# Designing a minibinder against a phage tail assembly chaperone

The target is a phage tail assembly chaperone protein from an uncultured Caudovirales phage, possibly a single domain of it.

Target sequence: MITWKITQCDRLTADGFITTAHWTATAVDENYVASIYSTCSFAEGVLSIPYDEVTEQDVLNWCWASGVDKDTTESALAAQIELQKNPVQATGVPWSN

Starting binder: MPRKSRRRRTIIIGHVNLDDDDDEARFEEIVEFAMDYARDFAREYFDDDDDDDDDIIEIIVYGYTKKGIKKFSEIFRV

Predicted starting complex, target first:
């Protein structure tokens, strides 16, 4: 299960335009967890929604439309979970079981 | 076997495009945001139940610059 969140919005104080969103995507599989953090910047433009009315889903949609590749991010998280389950390196000796 | 010691491992990976080739301060700022997120994440998932095992958080941040890739990596126990 993958959960997307917006942890922070940076805005212009003059009109409330959001210039940068800080986002995370988190994958949880039983005891295995992986998370990605990044930012998404927006070019100056006409406000579509007053800042006080912006929702988390609005900002996520803007990130996905502005260069944050949802499918690639989710695939990277799944790969990280798989590496935790099946590491490429291990430590031990064969005779101690 | 009702109880088994289990390692929990969280990997937090940051990917940031740094537009400026002298953006060391920006990379450090992004690393601090990622570390803050990791600490909050740990409190939500591993808070107050420290008996459970070796809970490990690995943080990896990549900063992509015109000169190359900056990398920060840290491991800490919860």
């Amino acid at each position: 299960m993958i959960t997307w969140k917006i942890t922070q919005c940076d805005r212009l104080t003059a009109d409330g335009f959001i210039t940068t969103a800080h986002w995370t995507a988190t994958a949880v599989d039983e005891n295995y967890v992986a998370s990605i953090y990044s930012t998404c910047s927006f070019a100056e433009g006409v406000l579509s929604i007053p800042y006080d009315e912006v929702t988390e889903q609005d900002v996520l949609n803007w990130c996905w439309a502005s260069g944050v590749d949802k499918d690639t991010t989710e695939s990277a998280l799944a790969a990280q979970i798989e590496l935790q389950k099946n590491p490429v390196q291990a430590t031990g000796v064969p005779w101690s079981n | 076997m009702p109880r088994k010691s289990r390692r929990r491992r969280t990997i937090i990976i940051g990917h940031v495009n740094l537009d400026d080739d002298d953006d060391e301060a920006r990379f450090e700022e992004i690393v601090e945001f990622a570390m803050d997120y990791a600490r909050d994440f740990a409190r939500e998932y591993f808070d107050d139940d420290d008996d459970d095992d070796d809970d490990i958080i690995e943080i990896i941040v990549y900063g992509y610059t015109k000169k190359g890739i900056k990398k920060f990596s840290e491991i800490f126990r919860v």

All structures and outcomes here come from computational assessment of the interface, not from experiment.

## The binder's strand and central helix

Round 1. What do H15F, V16A and Y37F do together? On the binder's strand, H15 makes backbone hydrogen bonds to target Y37 and S38, while V16 grazes S38 and T39. On its helix, Y37 packs against target T24 and S35 and hydrogen-bonds to T26 and S35.

Result: The variant ranks worse than the template, meaning the best design so far, and has no reliable docked position. Losing the tyrosine hydroxyl may contribute, but the edits cannot be separated.

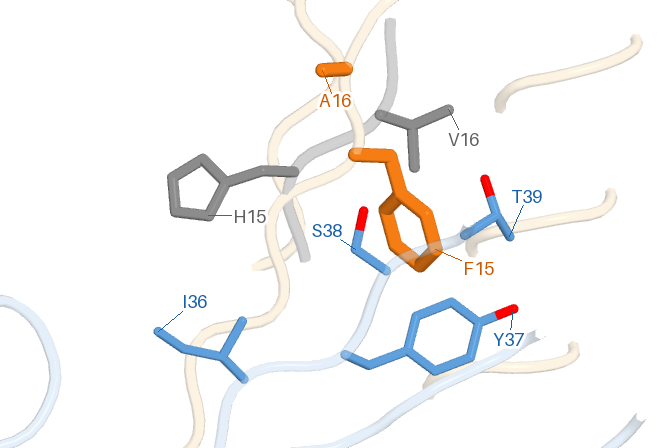
H15F and V16A laid onto the earlier pose near target I36, Y37, S38 and T39, with old side chains gray, new ones orange and target residues blue. In every panel, a dashed line is a polar contact in that particular model; some don't hold up in repeat predictions, and the text doesn't count them.

Round 2. What about Y37H alone, replacing the binder tyrosine that meets target T24, T26 and S35?

Result: It underperforms in silico, and the model cannot place the binder with confidence. Histidine is shorter and more polar, so it may cover this patch poorly.

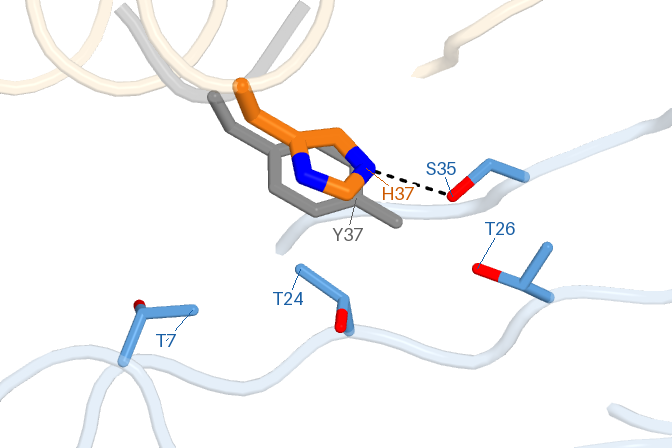
Binder edit Y37H with target T7, T24, T26 and S35.

## Side chains facing the target's sheet

Round 3. How do T10V, F33L and F41L fare? Binder T10, on the strand, rests on target V33. On the helix, F33 contacts target Q8, H22 and Y37, and F41 contacts T26 and V33.

Result: The design is more likely to bind, by the model, and becomes the template. V10 still meets target V33, while L33 keeps only Y37 and L41 only T26. Binder Y37 shifts from target S35 toward T7, T24 and Y37. Valine offers a nonpolar partner to target V33, and the leucines may let the helix settle better, though no single edit can be credited.

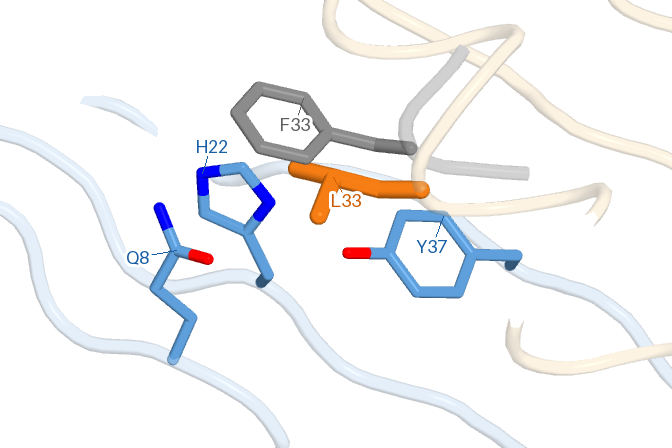
Binder edit F33L with target Q8, H22 and Y37.

Round 4. What happens with I12V, R26A and L33R? Binder I12 lies against target S35, R26 on the helix forms a salt bridge with D10, and L33 packs against target Y37.

Result: The set is predicted to be tolerated, with no gain, and is not kept. V12 only brushes target S35 and Y37, and A26 has no lasting contact. R33 holds on to target Y37 and hydrogen-bonds to Q8, so gains and losses may cancel.

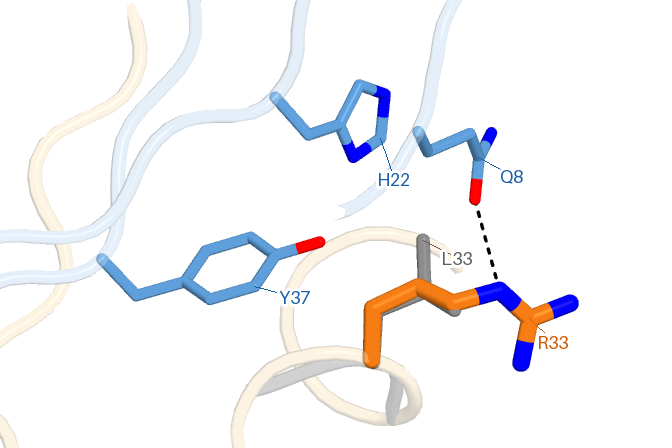
Binder edit L33R with target Q8, H22 and Y37.

Round 5. What is the effect of L41Q, where the binder's leucine packs against target T26?

Result: The edit is predicted to be damaging, and no dependable pose emerges. Phenylalanine and leucine both allow docking here, which suggests that the site prefers a nonpolar side chain to an amide.

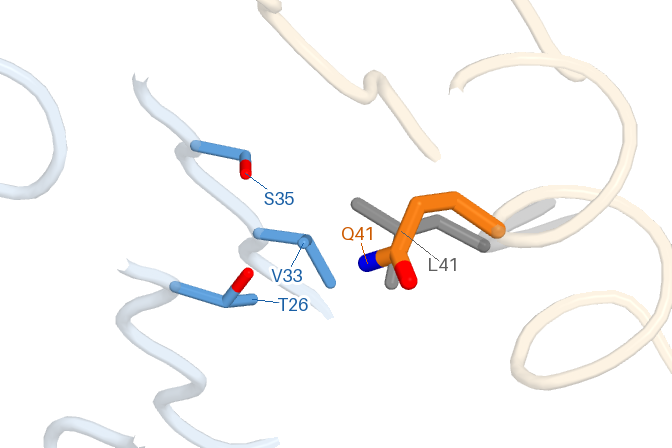
Binder edit L41Q with target T26, V33 and S35.

Round 6. How does I30M compare, given that this binder helix residue only skims target H22, Y37 and T39?

Result: It ranks worse. M30 does pack against target H22 and T39, but binder R26 loses its salt bridge and I12 its contact with S35. The flexible methionine may fit too loosely to help, although the contacts do not settle the cause.

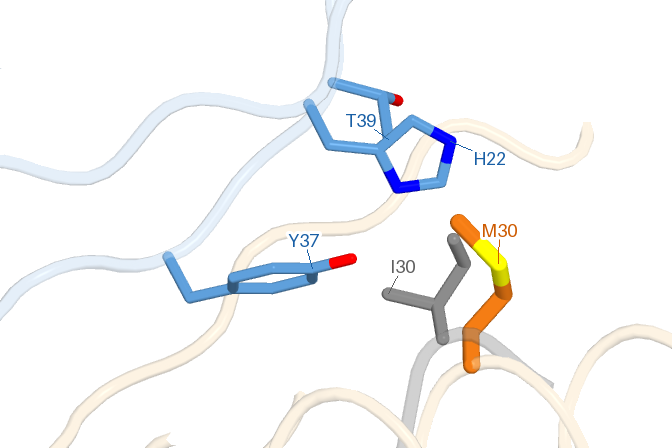
Binder edit I30M with target H22, Y37 and T39.

Round 7. What does R26K do at the binder's salt bridge to target D10?

Result: The ranking hardly moves, and the template stays. K26 keeps the positive charge but finds no steady partner on the target. As in round 4, the bridge appears to contribute little.

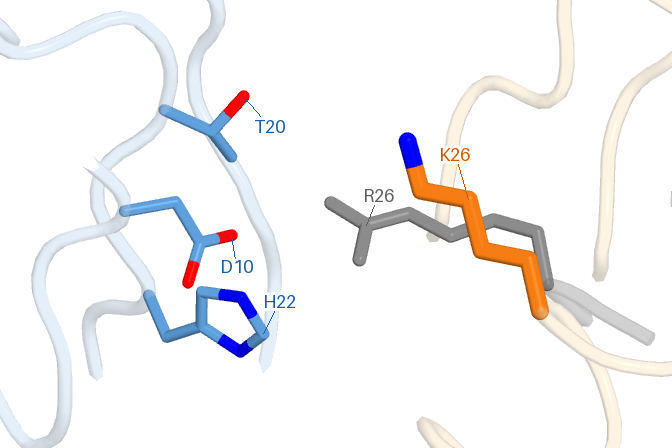
Binder edit R26K with target D10, T20 and H22.

## Strand pairing and the neighbouring helix

Round 8. What follows from H15E? Binder H15 pairs its backbone with target Y37 and T39 and also has a backbone hydrogen bond to S38.

Result: The edit is neutral in silico and is not adopted. E15 retains the bonds to target Y37 and S38, though not T39. This position probably works mainly through its backbone, which glutamate supplies equally well.

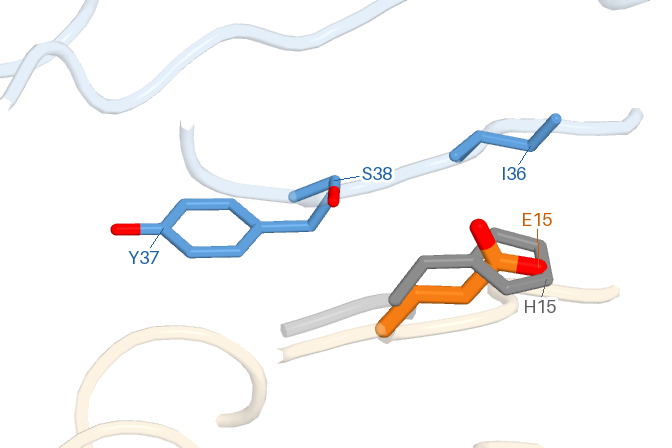
Binder edit H15E with target I36, Y37 and S38.

Round 9. How do R9Y, R26H and L33V perform together? Binder R9 pairs with the backbone of target V33 and leans on Q84, R26 bridges to D10, and L33 contacts target Y37.

Result: The variant is less likely to bind, by the model. Y9 and V33 preserve the old contacts, H26 has no steady partner, and binder Y37 loses its hydrogen bond to target T24. Valine tends to suit helices less than leucine does, which is one possible cause.

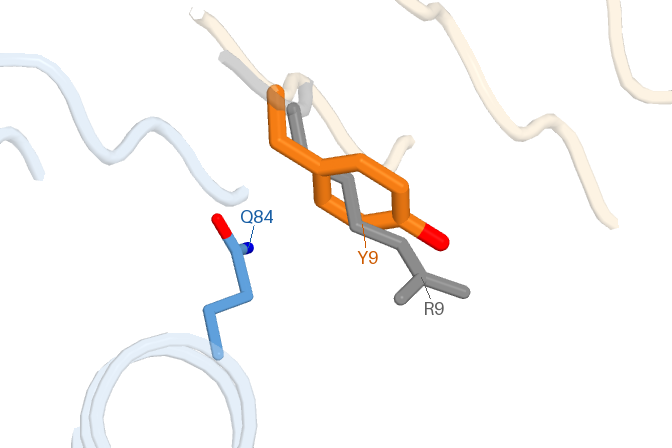
Binder edit R9Y with target Q84.

Round 10. What about I11H, I13M and Y37L? Binder I11 and I13 pair with the target strand at V33, S35 and Y37. Both pack against Q80 on a target helix, and I11 also reaches Q84. Binder Y37 contacts target T7, T24, T26 and Y37.

Result: The combination ranks far worse, with no trustworthy pose. Isoleucine branches next to the backbone and favors strands, so replacing both may weaken the pairing, but the helix edit could share the blame.

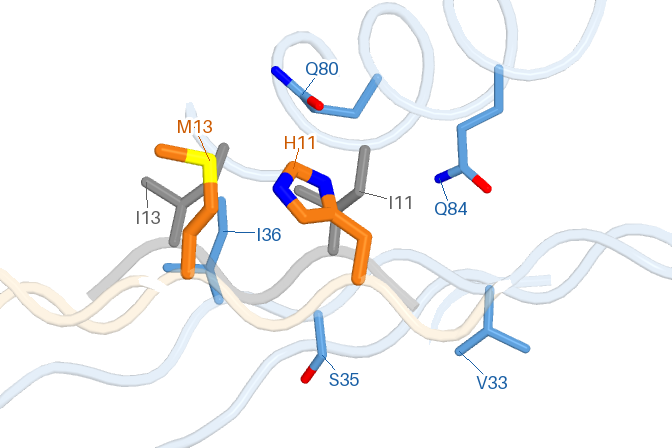
Binder edits I11H and I13M with target V33, S35, I36, Q80 and Q84.

Round 11. What does Y37V do alone? The binder's tyrosine packs against target T7, T24 and Y37 and hydrogen-bonds to T24 and T26.

Result: It is predicted to be tolerated, but brings no gain and is not kept. Binder V37 still packs against target T24 and Y37, without the hydrogen bonds. In this template, nonpolar contact seems sufficient, so the missing hydroxyl is a doubtful explanation for round 1.

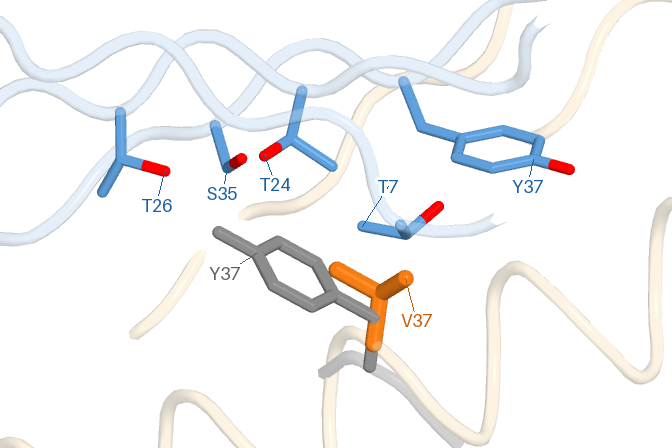
Binder edit Y37V with target T7, T24, T26, S35 and Y37.

Round 12. How do I13K, L33H and Y37W fare? Binder I13 pairs with target S35 and Y37 and touches Q80, L33 rests on target Y37, and binder Y37 spans the patch around T24 and T26.

Result: The design underperforms in silico and cannot be docked reliably. A charge on the pairing strand, a polar ring at 33 or the bulk of tryptophan could each be responsible.

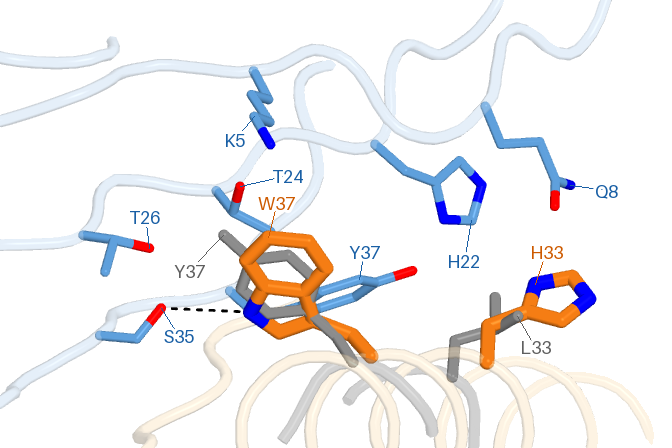
Binder edits Y37W and L33H with target K5, Q8, H22, T24, T26, S35 and Y37.

## The helix opposite target residues 37 to 39

Round 13. What is the effect of I30F, at the binder isoleucine that lightly touches target H22, Y37 and T39?

Result: The variant ranks far better and becomes the template. F30 packs against target Y37, S38 and T39. Binder Y37 regains its hold on S35, and R9 adds a backbone bond with target N31. A broad, rigid ring probably fills this site as neither isoleucine nor methionine can. Binder R26 loses its salt bridge here too, so that loss is unlikely to explain round 6.

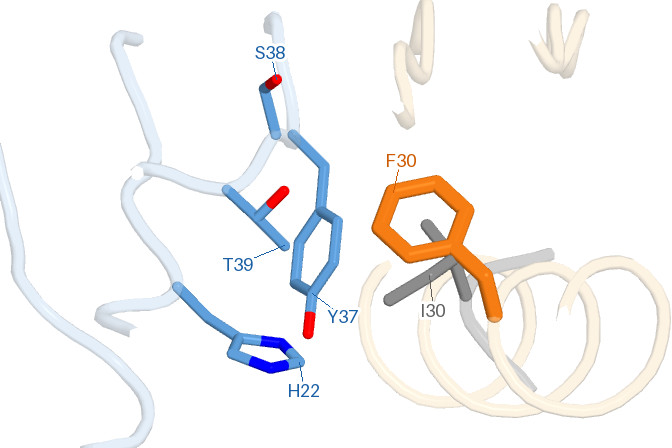
Binder edit I30F with target H22, Y37, S38 and T39.

## Along the paired strand

Round 14. What happens with G14I, where the binder's glycine sits in faint contact with target Y37?

Result: The edit is predicted to be damaging. The binder adopts a different pose, with I14 against target I36. The original arrangement probably has no room for so large a side chain.

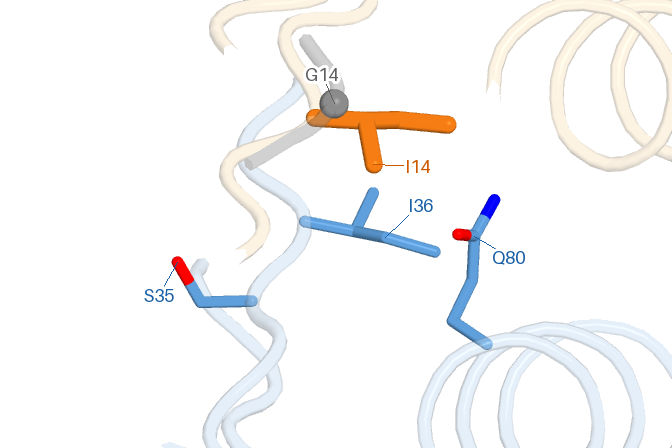
Binder edit G14I with target S35, I36 and Q80, the old binder laid onto the new pose.

Round 15. What does I11T do, where the binder's backbone pairs with target V33 and S35?

Result: It ranks level with the template, which is retained. T11 keeps the pairing, packs against target Q80 and hydrogen-bonds to Q84. Threonine shares isoleucine's branching, which likely preserves the strand.

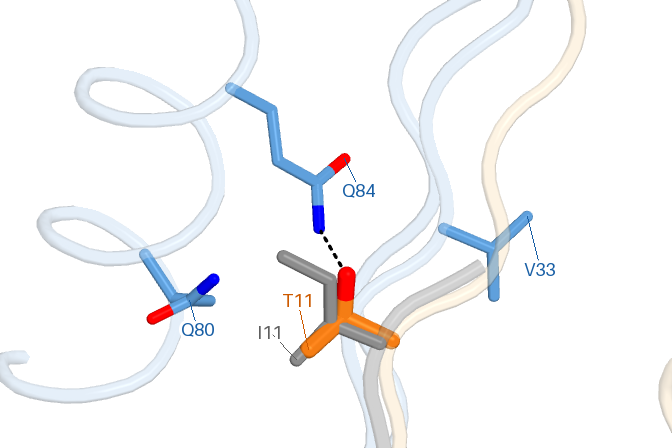
Binder edit I11T with target V33, Q80 and Q84.

Round 16. How does I12V fare by itself, when binder I12 only grazes target S35 and Y37?

Result: It outperforms the template in silico and replaces it. V12 grazes the same residues, so the contacts do not explain the gain. The edit was part of a neutral set in round 4, before F30 was present.

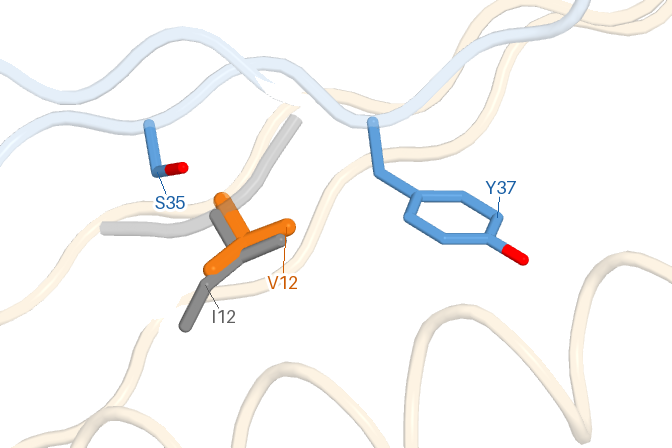
Binder edit I12V with target S35 and Y37.

Round 17. What about I13T, H15E and A34P? Binder I13 pairs with target S35 and Y37 and packs against Q80, H15 bonds to Y37 and S38, and A34 on the helix brushes target Y37.

Result: The design is far less likely to bind, by the model. The strand stays paired, but T13 loses target Q80. E15 bonds to and packs against S38, P34 presses on target Y37, and binder Y37 lets go of S35. Proline disrupts helices and is a likely culprit, although I13T may contribute. H15E alone was neutral on an earlier template.

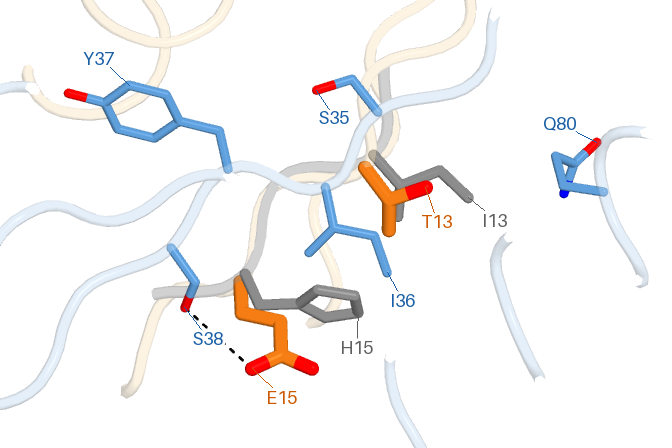
Binder edits I13T and H15E with target S35, I36, Y37, S38 and Q80.

Round 18. What does R9Y do alone, now that binder R9 pairs with the backbones of target N31 and V33?

Result: The ranking is essentially unchanged, and R9 stays. Y9 keeps the pairing and adds packing against target Y32 and Q84, to no evident benefit. The backbone seems to matter most here.

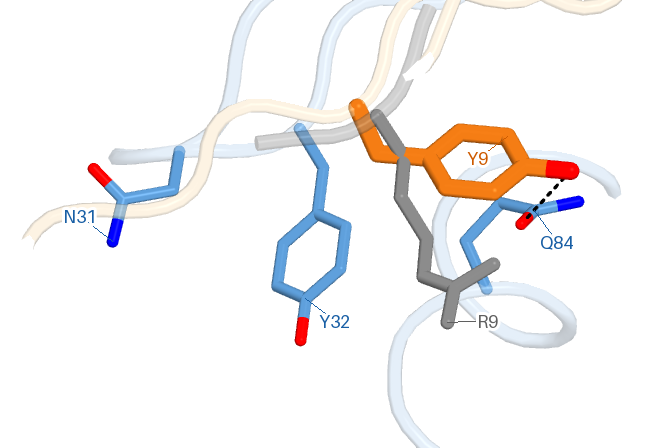
Binder edit R9Y with target N31, Y32 and Q84.

Round 19. How does I11T behave next to V12? In this template, binder I11 pairs with target V33 and S35 and packs against A34 and Q80.

Result: It is again predicted to be tolerated, and is not adopted. T11 keeps the pairing and trades the packing for a hydrogen bond to target Q84, apparently an even exchange.

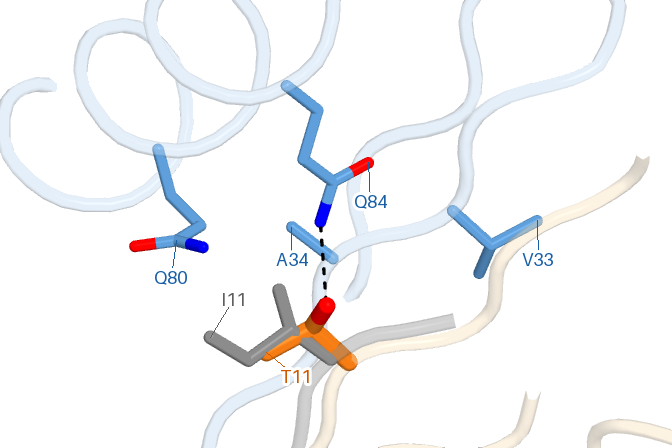
Binder edit I11T with target V33, A34, Q80 and Q84.

## What the target wants from a binder

The best design is the one from round 16, carrying T10V, I12V, I30F, F33L and F41L. It ranks far better than the starting binder, and its interface is predicted with confidence.

Best design: MPRKSRRRRVIVIGHVNLDDDDDEARFEEFVELAMDYARDLAREYFDDDDDDDDDIIEIIVYGYTKKGIKKFSEIFRV

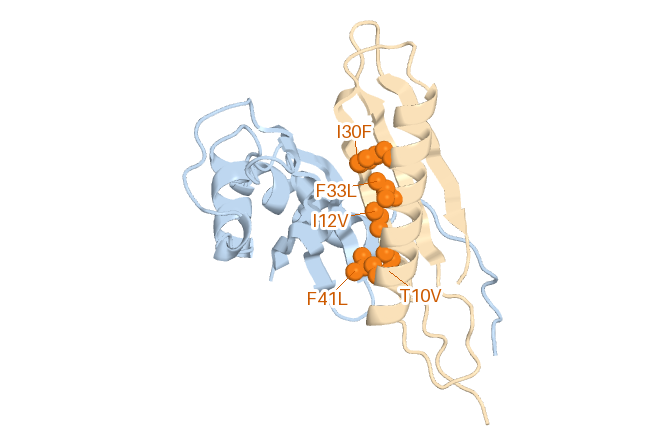
The whole final complex, with the target pale blue, the binder pale orange and side chains that differ from the start as orange spheres.

The predictions favor a binder strand that extends the target's sheet, with positions 9, 11, 13 and 15 pairing along target N31 to Y37. Side chains at 9 and 15 have some freedom, and 11 accepts isoleucine or threonine. Isoleucine at 13, against target Q80, is the safest choice, though it was only replaced alongside other edits. Between these, the favored residues are small: valine at 10 and 12, and glycine at 14.

On the binder's helix, the predictions most clearly favor phenylalanine at 30, against target Y37 and S38. Leucine serves at 33, tyrosine or valine at 37 over target T24, and a nonpolar residue at 41 near T26 and V33. Binder Y45 covers target V28 and V33 but was never varied, and the salt bridge from position 26 appears dispensable.

The model disfavors isoleucine at binder position 14, methionine at 30, histidine at 37 and glutamine at 41. Proline within the helix and replacing both strand isoleucines at 11 and 13 are also best avoided, though that evidence comes from combined edits.